# Fitting a minibinder to ZapC

An exposed protein strand poses a chemical problem: a partner must satisfy its backbone hydrogen bonds while also accommodating the oily and charged side chains around it. This site on the cell division protein ZapC from Ferrimonas combined such a strand with a helix and acidic loops. The starting minibinder, 77 residues long, met it with helices and a short strand of its own.

ZapC sequence: MLLAPDQSWYWFYDEGNQRLALALGPELIFMSAFQGKQINPDCRYQQPFTSQHAKFYSDCVDSLAQQLECSDGVRIQTALNMVIARFFSIPMMPKSWYFDTSDTIVYARAGKTVSLQTQVERSQFAVIDSNEQSSLLMLLDQHCALTEHKSLQQFGLIKVMNDRIMPARQNRTMQIAAA

Starting binder: HKFSVKELILNFMQEMLEDVRNQLKDKGLSKKSKKSLEKEEKELEKLIKKAPTDPKYLKEAAKKAEKRYGIELKENQ

The two are predicted to dock like this:
């Protein structure tokens, strides 16, 4: 694994950038896509990178490698944002009304790539967490138009009832939006 | 295997270079886009060559990795 967790990793809130960050040892920092308002208030204090975070990270790296065509850097960035979504995101209500119902039953498991259909486009997501009724999803595409006037940015979270979930698109290429 | 910080940054530069070279294969590129990509190709080639032995070029490579992947050197570099 190109970037593997160790005991020196910890989460901290970067006040300058107003984003949750991850110390990757003594020399590196990962700057996440998540601002303080999107995450648990406890993240304003330093948080350990736990064995549960490490296992989920590794599982996500493996799932993304199997399901998507992307560089190692994109895979690492995506997997680390998925860890944050899984363990630190605030509770969300389903917002299923943006999306068509699916004719196909998809068994959603954490780490699986799926898609949703709006009135505008079909967009690709990773499953962060799922129960019998609904799933928390993270956007993999650079952008998702929910309506003409509302959109979701890459790594943005949305929760939907499971009857909206469609199989992943055939085009499995993933790229990071320009900063 | 774990990579060193230098090895990780150089790996990212190589991945970015491969992406630029693949984009340059697109015959539908505008003249402006092609020139911009060729400039980026040469810059990445220079970083890959010089960063292993020159800390100033390693720092420059790290800034590119930050913009692309969100992974940055700590301020003490």
């Amino acid at each position: 694994m190109l970037l593997a967790p160790d005991q020196s990793w910890y989460w901290f809130y970067d006040e300058g950038n107003q984003r949750l960050a991850l110390a990757l040892g003594p020399e590196l920092i990962f700057m996440s896509a998540f601002q303080g308002k999107q995450i648990n208030p406890d993240c304003r204090y330093q948080q350990p990178f736990t064995s549960q975070h490490a296992k989920f990270y590794s599982d996500c790296v493996d799932s993304l490698a199997q399901q998507l065509e992307c560089s190692d850097g994109v895979r690492i960035q995506t997997a680390l944002n998925m860890v944050i979504a899984r363990f630190f995101s605030i509770p969300m209500m389903p917002k299923s009304w943006y999306f068509d119902t699916s004719d196909t039953i998809v068994y959603a498991r954490a780490g699986k790539t799926v898609s949703l259909q709006t009135q505008v486009e079909r967009s690709q997501f990773a499953v962060i967490d799922s129960n019998e009724q609904s799933s928390l999803l993270m956007l993999l595409d650079q952008h998702c138009a929910l309506t003409e006037h509302k959109s979701l940015q890459q790594f943005g979270l949305i929760k939907v009832m499971n009857d909206r979930i469609m199989p992943a698109r055939q085009n499995r290429t993933m790229q990071i939006a320009a900063a | 295997h774990k990579f060193s910080v230098k090895e990780l940054i150089l790996n990212f530069m190589q991945e970015m270079l491969e992406d630029v070279r693949n984009q340059l294969k697109d015959k539908g590129l505008s003249k402006k886009s092609k020139k911009s990509l060729e400039k980026e190709e040469k810059e990445l080639e220079k970083l890959i060559k010089k960063a292993p032995t020159d800390p100033k070029y390693l720092k420059e490579a790290a800034k590119k990795a930050e913009k692309r992947y969100g992974i940055e050197l700590k301020e003490n570099q």

All structures were computed, and every verdict on binding was a prediction drawn from a modeled interface, not a measurement. Each mutant was made from the baseline, the best design up to that point, and compared with it. All mutations were in the binder; target residues are marked as ZapC's.

## The helical face

The mutation p.Tyr69Phe removed the hydroxyl from a ring in the binder's third helix that lay against ZapC Gly73 and Val74. It seemed, by prediction, highly unfavorable to binding. The mutant had no reliable docked position, and the original contacts did not explain so large an effect.

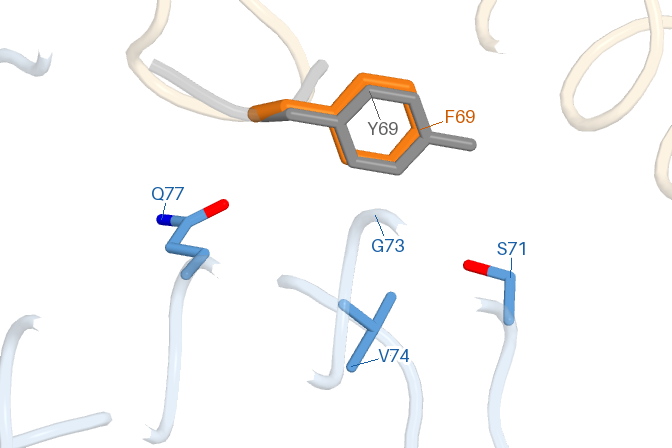
The p.Tyr69Phe site beside ZapC Gly73 and Val74, with the old side chain gray, the new one orange and target residues blue. Dashes in these pictures mark polar contacts in a single prediction; the discussion ignores those that don't recur across predictions.

In the first helix, p.Asn11Asp put a charge on a residue that touched ZapC Leu2. This yielded a much looser predicted binder, with no dependable placement. The new carboxylate may have been repelled by nearby ZapC Asp72.

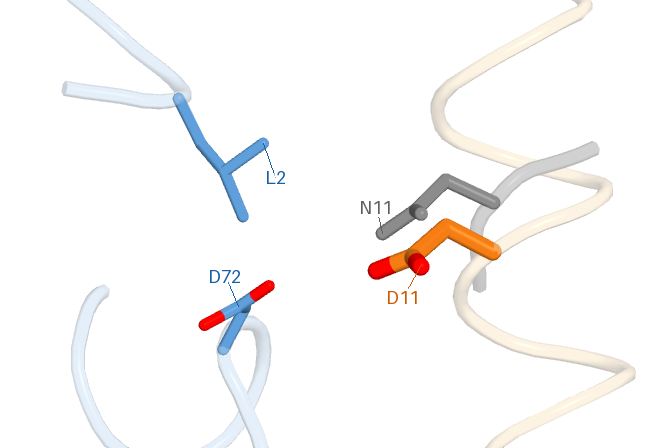
The p.Asn11Asp site with ZapC Leu2 and Asp72.

One mutant combined p.Lys2Tyr, p.Phe12Tyr, p.Glu15Tyr and p.Ile71Glu. Lys2 had formed a salt bridge with ZapC Asp6, Phe12 had covered ZapC Gly73 and Ile76, and Glu15 had hydrogen-bonded to the backbone of ZapC Asp72 and Gly73. Ile71 had rested on ZapC Leu24, Leu28 and Phe30. Predicted affinity fell steeply, and the docking became uncertain. Burying a charge among those hydrophobic residues was a plausible cause, though no mutation was isolated.

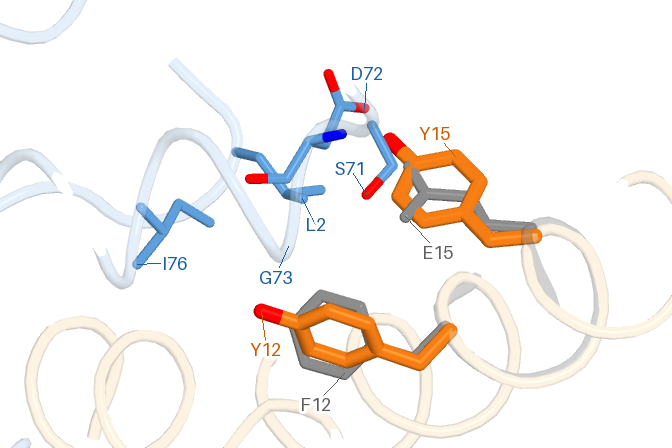
Mutations p.Glu15Tyr and p.Phe12Tyr, overlaid on the baseline pose near ZapC Asp72, Gly73 and Ile76.

The mutation p.Val5Ile enlarged a first-helix side chain that pressed against ZapC Glu27 and Leu28. It appeared unfavorable to modeled binding, and no trustworthy complex emerged. Perhaps the space suited only a valine-sized group.

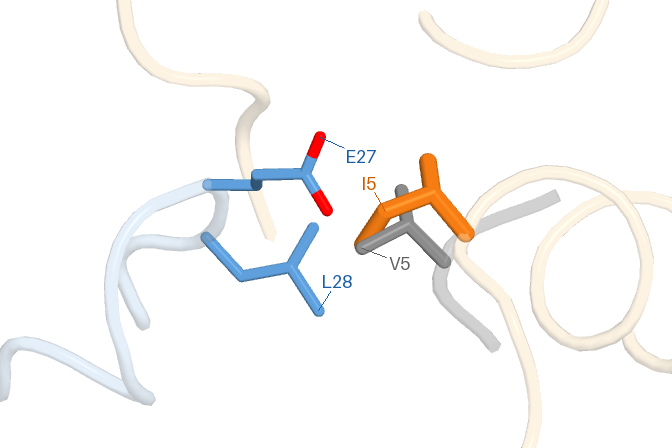
The p.Val5Ile site with ZapC Glu27 and Leu28.

## The paired strand and its surroundings

On the binder's strand, p.Ile71Leu rearranged the side chain seated on ZapC Leu24, Leu28 and Phe30. The result was a looser predicted binder without a settled orientation. Leucine is just as oily, so shape probably mattered; isoleucine's branch near the backbone also favors strand geometry.

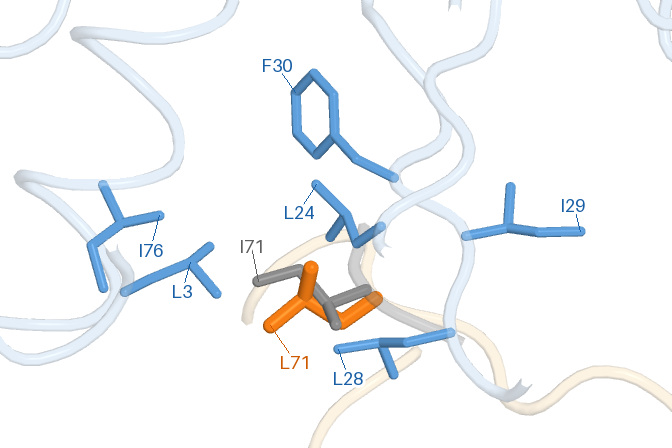
The p.Ile71Leu site with ZapC Leu24, Leu28 and Phe30.

Just before the strand, p.Gly70Val added a side chain to a loop residue whose backbone hydrogen-bonded to that of ZapC Met31. Expected affinity was far lower, and the binder could not be placed with confidence. Glycine tolerates close approaches and backbone angles that valine does not, and this turn may have required them.

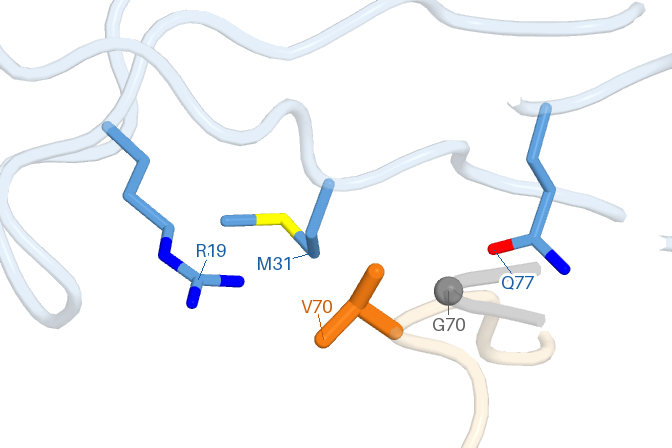
The p.Gly70Val site with ZapC Arg19, Met31 and Gln77.

Beyond the strand, p.Lys74Gln replaced a residue that lay along ZapC Pro26, Glu27, Leu28 and Ile29 and hydrogen-bonded to the backbone of ZapC Gly25 and Glu27. The change was predicted to hinder binding, and the mutant's position was unresolved. Shorter and neutral, glutamine presumably lacked lysine's reach and its attraction to the acidic loop.

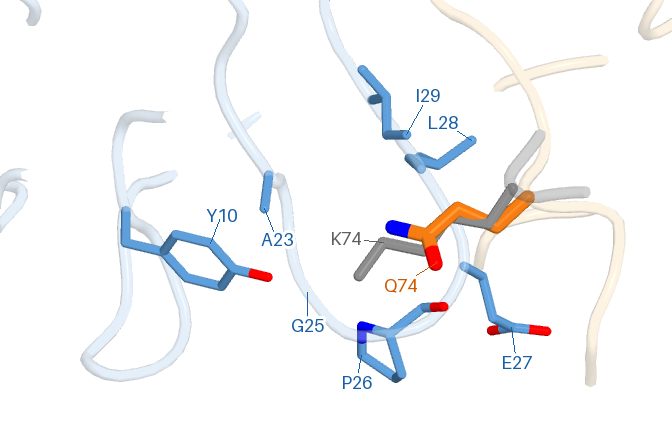
The p.Lys74Gln site along ZapC Gly25, Pro26, Glu27, Leu28 and Ile29.

The mutations p.Lys2Asn, p.Asn11Phe, p.Glu15Leu and p.Lys74Leu were made together. The original residues had met, respectively, ZapC Asp6, Leu2, the Asp72–Gly73 backbone and the stretch from Gly25 to Ile29. The set gave a far looser computed binder with no convincing arrangement on the target. Hydrophobic gains probably could not repay the polar interactions surrendered, but individual costs were unknown.

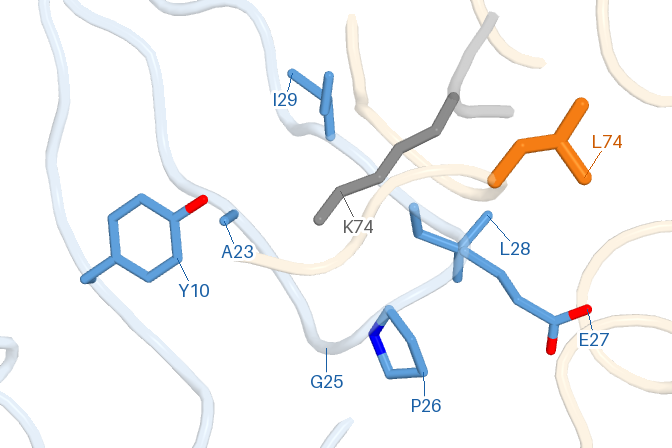
The p.Lys74Leu mutation, overlaid on the baseline pose beside ZapC Gly25 through Ile29.

Another mutant carried p.Asp19Glu, p.Arg68Glu, p.Glu72Asp and p.Leu73Arg. Glu72 had paired its backbone with ZapC Ile29 and leaned on that residue. The others made only glancing contact: Asp19 with ZapC Gln175, Arg68 with ZapC Gln77 and Ile176, and Leu73 with ZapC Glu27 and Leu28. Modeled affinity dropped sharply, leaving no credible complex. Aspartate is a poor strand former and may have weakened the pairing, although the other changes could also have been responsible.

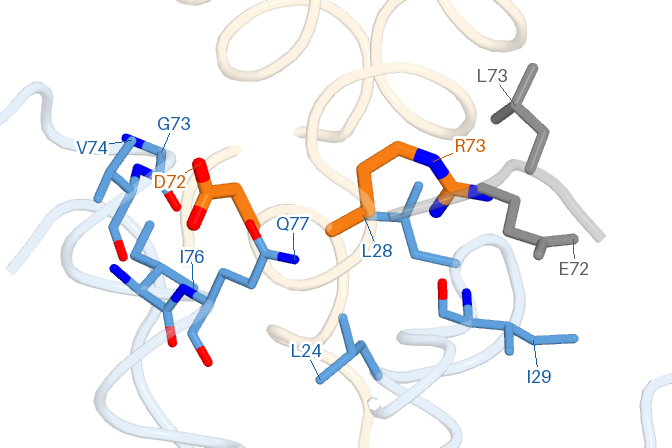
Mutations p.Glu72Asp and p.Leu73Arg, overlaid on the baseline pose near ZapC Leu28 and Ile29.

## The polar borders and the helix contact

The mutation p.Asn11Leu made the residue touching ZapC Leu2 hydrophobic. It seemed unfavorable to predicted binding, and the docking was again indefinite. As with aspartate here, ZapC Asp72 offered a possible explanation: that neighbor might prefer a hydrogen-bond donor to either an acid or a hydrocarbon.

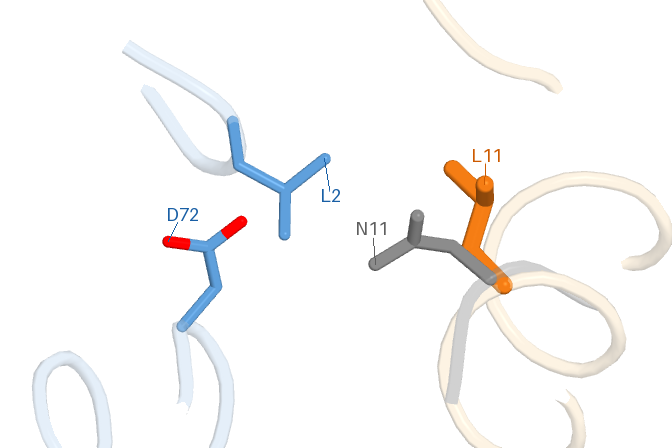
The p.Asn11Leu site with ZapC Leu2 and Asp72.

The mutation p.Glu72Thr shortened and neutralized the strand residue paired with ZapC Ile29. It yielded a much tighter predicted binder, which became the baseline. Thr72 kept the backbone hydrogen bond but no longer packed against ZapC Ile29. Elsewhere, Glu15 gained a hydrogen bond to ZapC Ser71, and Ile71 lost contact with ZapC Leu28. Threonine favors strands, unlike the aspartate tried earlier, so a steadier backbone was a likely reason.

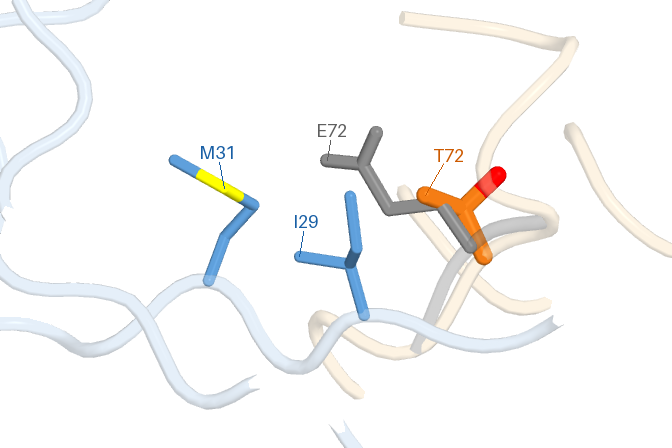
The p.Glu72Thr site with ZapC Ile29 and Met31.

The next mutant combined p.Val5Thr, p.Asn11Lys, p.Lys64Phe and p.Tyr69Phe. Val5 had touched ZapC Glu27 and Leu28, Asn11 ZapC Leu2, and Tyr69 ZapC Gly73 and Val74; Lys64 had no persistent partner. Predicted affinity rose, and all four were carried forward. Thr5 retained its packing and hydrogen-bonded to ZapC Glu27, while Lys11 kept ZapC Leu2 and formed a salt bridge with ZapC Asp72. Phe69 additionally reached ZapC Ile176, Phe64 stayed clear of the target, and Glu15 lost its bond to ZapC Ser71. The new polar pairs plausibly helped, but no mutation could be credited alone. Notably, p.Tyr69Phe had fared badly by itself, suggesting that its effect depended on context.

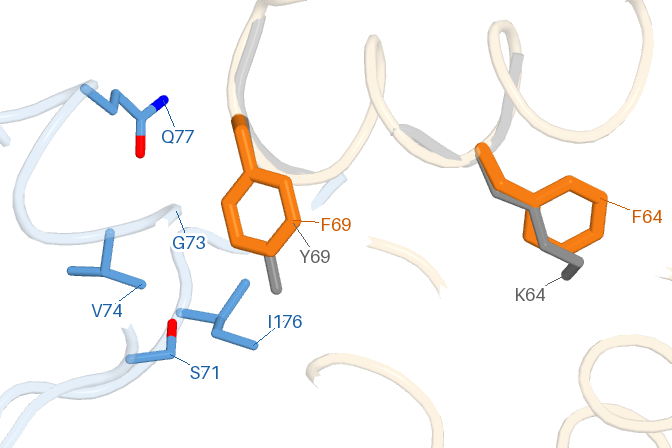
Mutations p.Tyr69Phe and p.Lys64Phe, shown with ZapC Gly73, Val74 and Ile176.

The mutation p.Phe69Asn then removed the ring lying on ZapC Gly73, Val74 and Ile176. It appeared inconsequential for predicted binding, and the baseline kept phenylalanine. Asn69 touched only ZapC Gly73; Lys11 gained packing against ZapC Asp72, and Phe12 lost ZapC Ile76. An aromatic ring was apparently dispensable in this background.

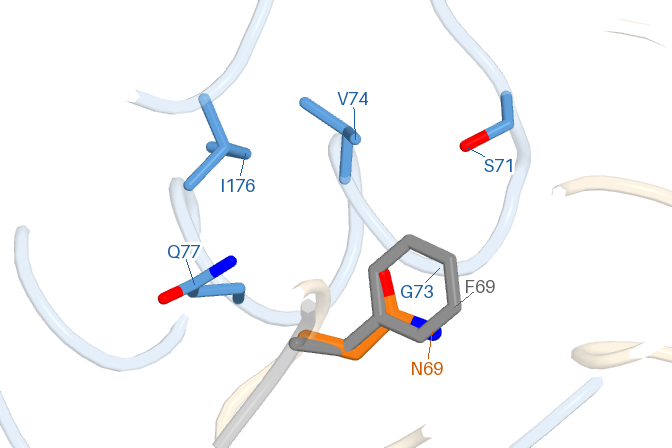
The p.Phe69Asn site with ZapC Gly73, Val74 and Ile176.

## The strand and the rim near ZapC Ile176

The mutations p.Leu8Phe, p.Asp19Glu, p.Arg68Phe and p.Ile71Val came as a set. Leu8 had contacted ZapC Leu2, Asp19 and Arg68 both now touched ZapC Ile176, and Ile71 sat on ZapC Leu24 and Phe30. The predicted binder was far looser and lacked a well-defined docking. The added rings may have crowded the interface, or valine may have underfilled its hydrophobic patch; the effects could not be separated.

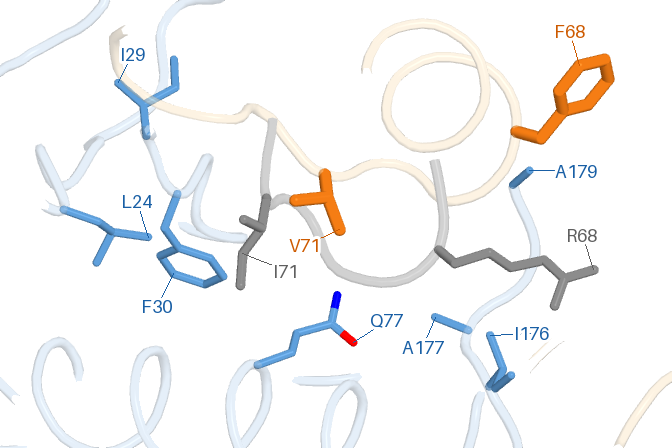
Mutations p.Ile71Val and p.Arg68Phe, overlaid on the baseline pose near ZapC Leu24, Phe30 and Ile176.

Another set comprised p.Lys11Asn, p.Gly70Met, p.Leu73Val and p.Lys74Arg. Lys11 had met ZapC Leu2 and Asp72, Gly70 had bonded to ZapC Met31, Leu73 had grazed ZapC Glu27 and Leu28, and Lys74 had followed ZapC Gly25 through Ile29. Computed affinity was much lower, with no secure placement. Losing the salt bridge and the glycine were reasonable suspects, the latter echoing p.Gly70Val, but neither was isolated.

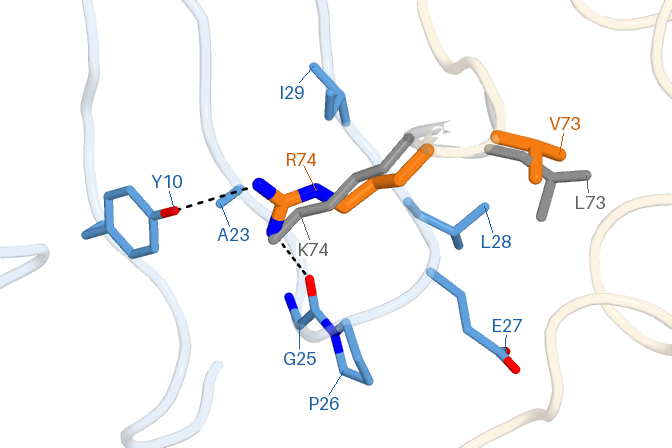
Mutations p.Lys74Arg and p.Leu73Val, shown with ZapC Gly25 through Ile29.

The mutation p.Arg68Ala trimmed a third-helix side chain that rested on ZapC Ile176. It was predicted to favor binding and was retained. Ala68 only brushed ZapC Gln77, Ile176 and Ala177. Glu15 regained its hydrogen bond to ZapC Ser71, while the binder's Gln77 lost a hydrogen bond to ZapC Asn17 and its packing on ZapC Ile29. A small, helix-favoring residue may have let the surfaces settle together, a reading compatible with the poor showing of mutants bearing glutamate or phenylalanine here.

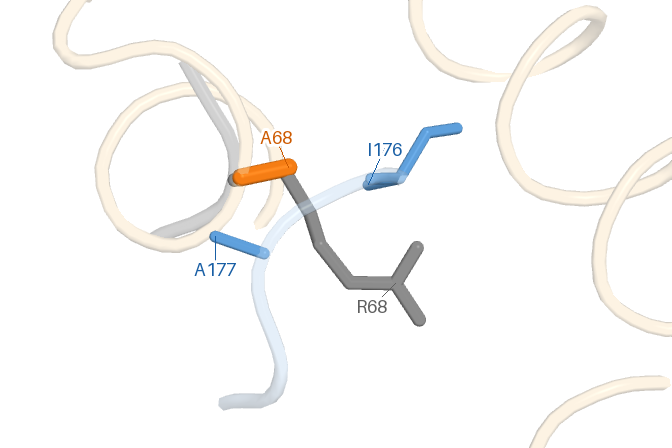
The p.Arg68Ala site with ZapC Ile176 and Ala177.

## What ZapC asked of a binder

The best design carried p.Val5Thr, p.Asn11Lys, p.Lys64Phe, p.Arg68Ala, p.Tyr69Phe and p.Glu72Thr. Its interface was modeled with confidence, and its predicted binding far exceeded that of the starting design.

Final binder: HKFSTKELILKFMQEMLEDVRNQLKDKGLSKKSKKSLEKEEKELEKLIKKAPTDPKYLKEAAKFAEKAFGITLKENQ

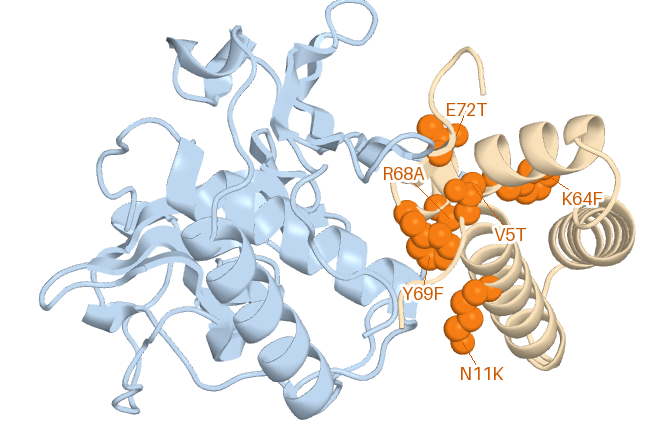
The whole final complex, with ZapC pale blue, the binder pale orange and side chains that differ from the start as orange spheres.

The predictions favored a precisely fitted strand segment: Gly70 bonded to ZapC Met31, Ile71 on ZapC Leu24 and Phe30, strand-forming Thr72 paired with ZapC Ile29, and Lys74 along the loop around ZapC Glu27.

In the first helix and the loop before it, the favored design answered ZapC's acids with hydrogen-bond donors: Lys2 for Asp6, Thr5 for Glu27 and Lys11 for Asp72, although none was tested alone. Hydrophobic Phe3 and Leu8 covered ZapC Leu2, Phe12 lay on ZapC Gly73, and Glu15 bonded to ZapC Ser71 and the adjoining backbone. In the third helix, the predictions preferred a small residue at position 68, while position 69 accepted phenylalanine or asparagine once the other changes were present.

They disfavored extra bulk at positions 5 and 70, an acid or leucine at 11, glutamine at 74 and even the conservative leucine at 71. Overall, they favored matching shape and polar partners over simply adding hydrophobic surface.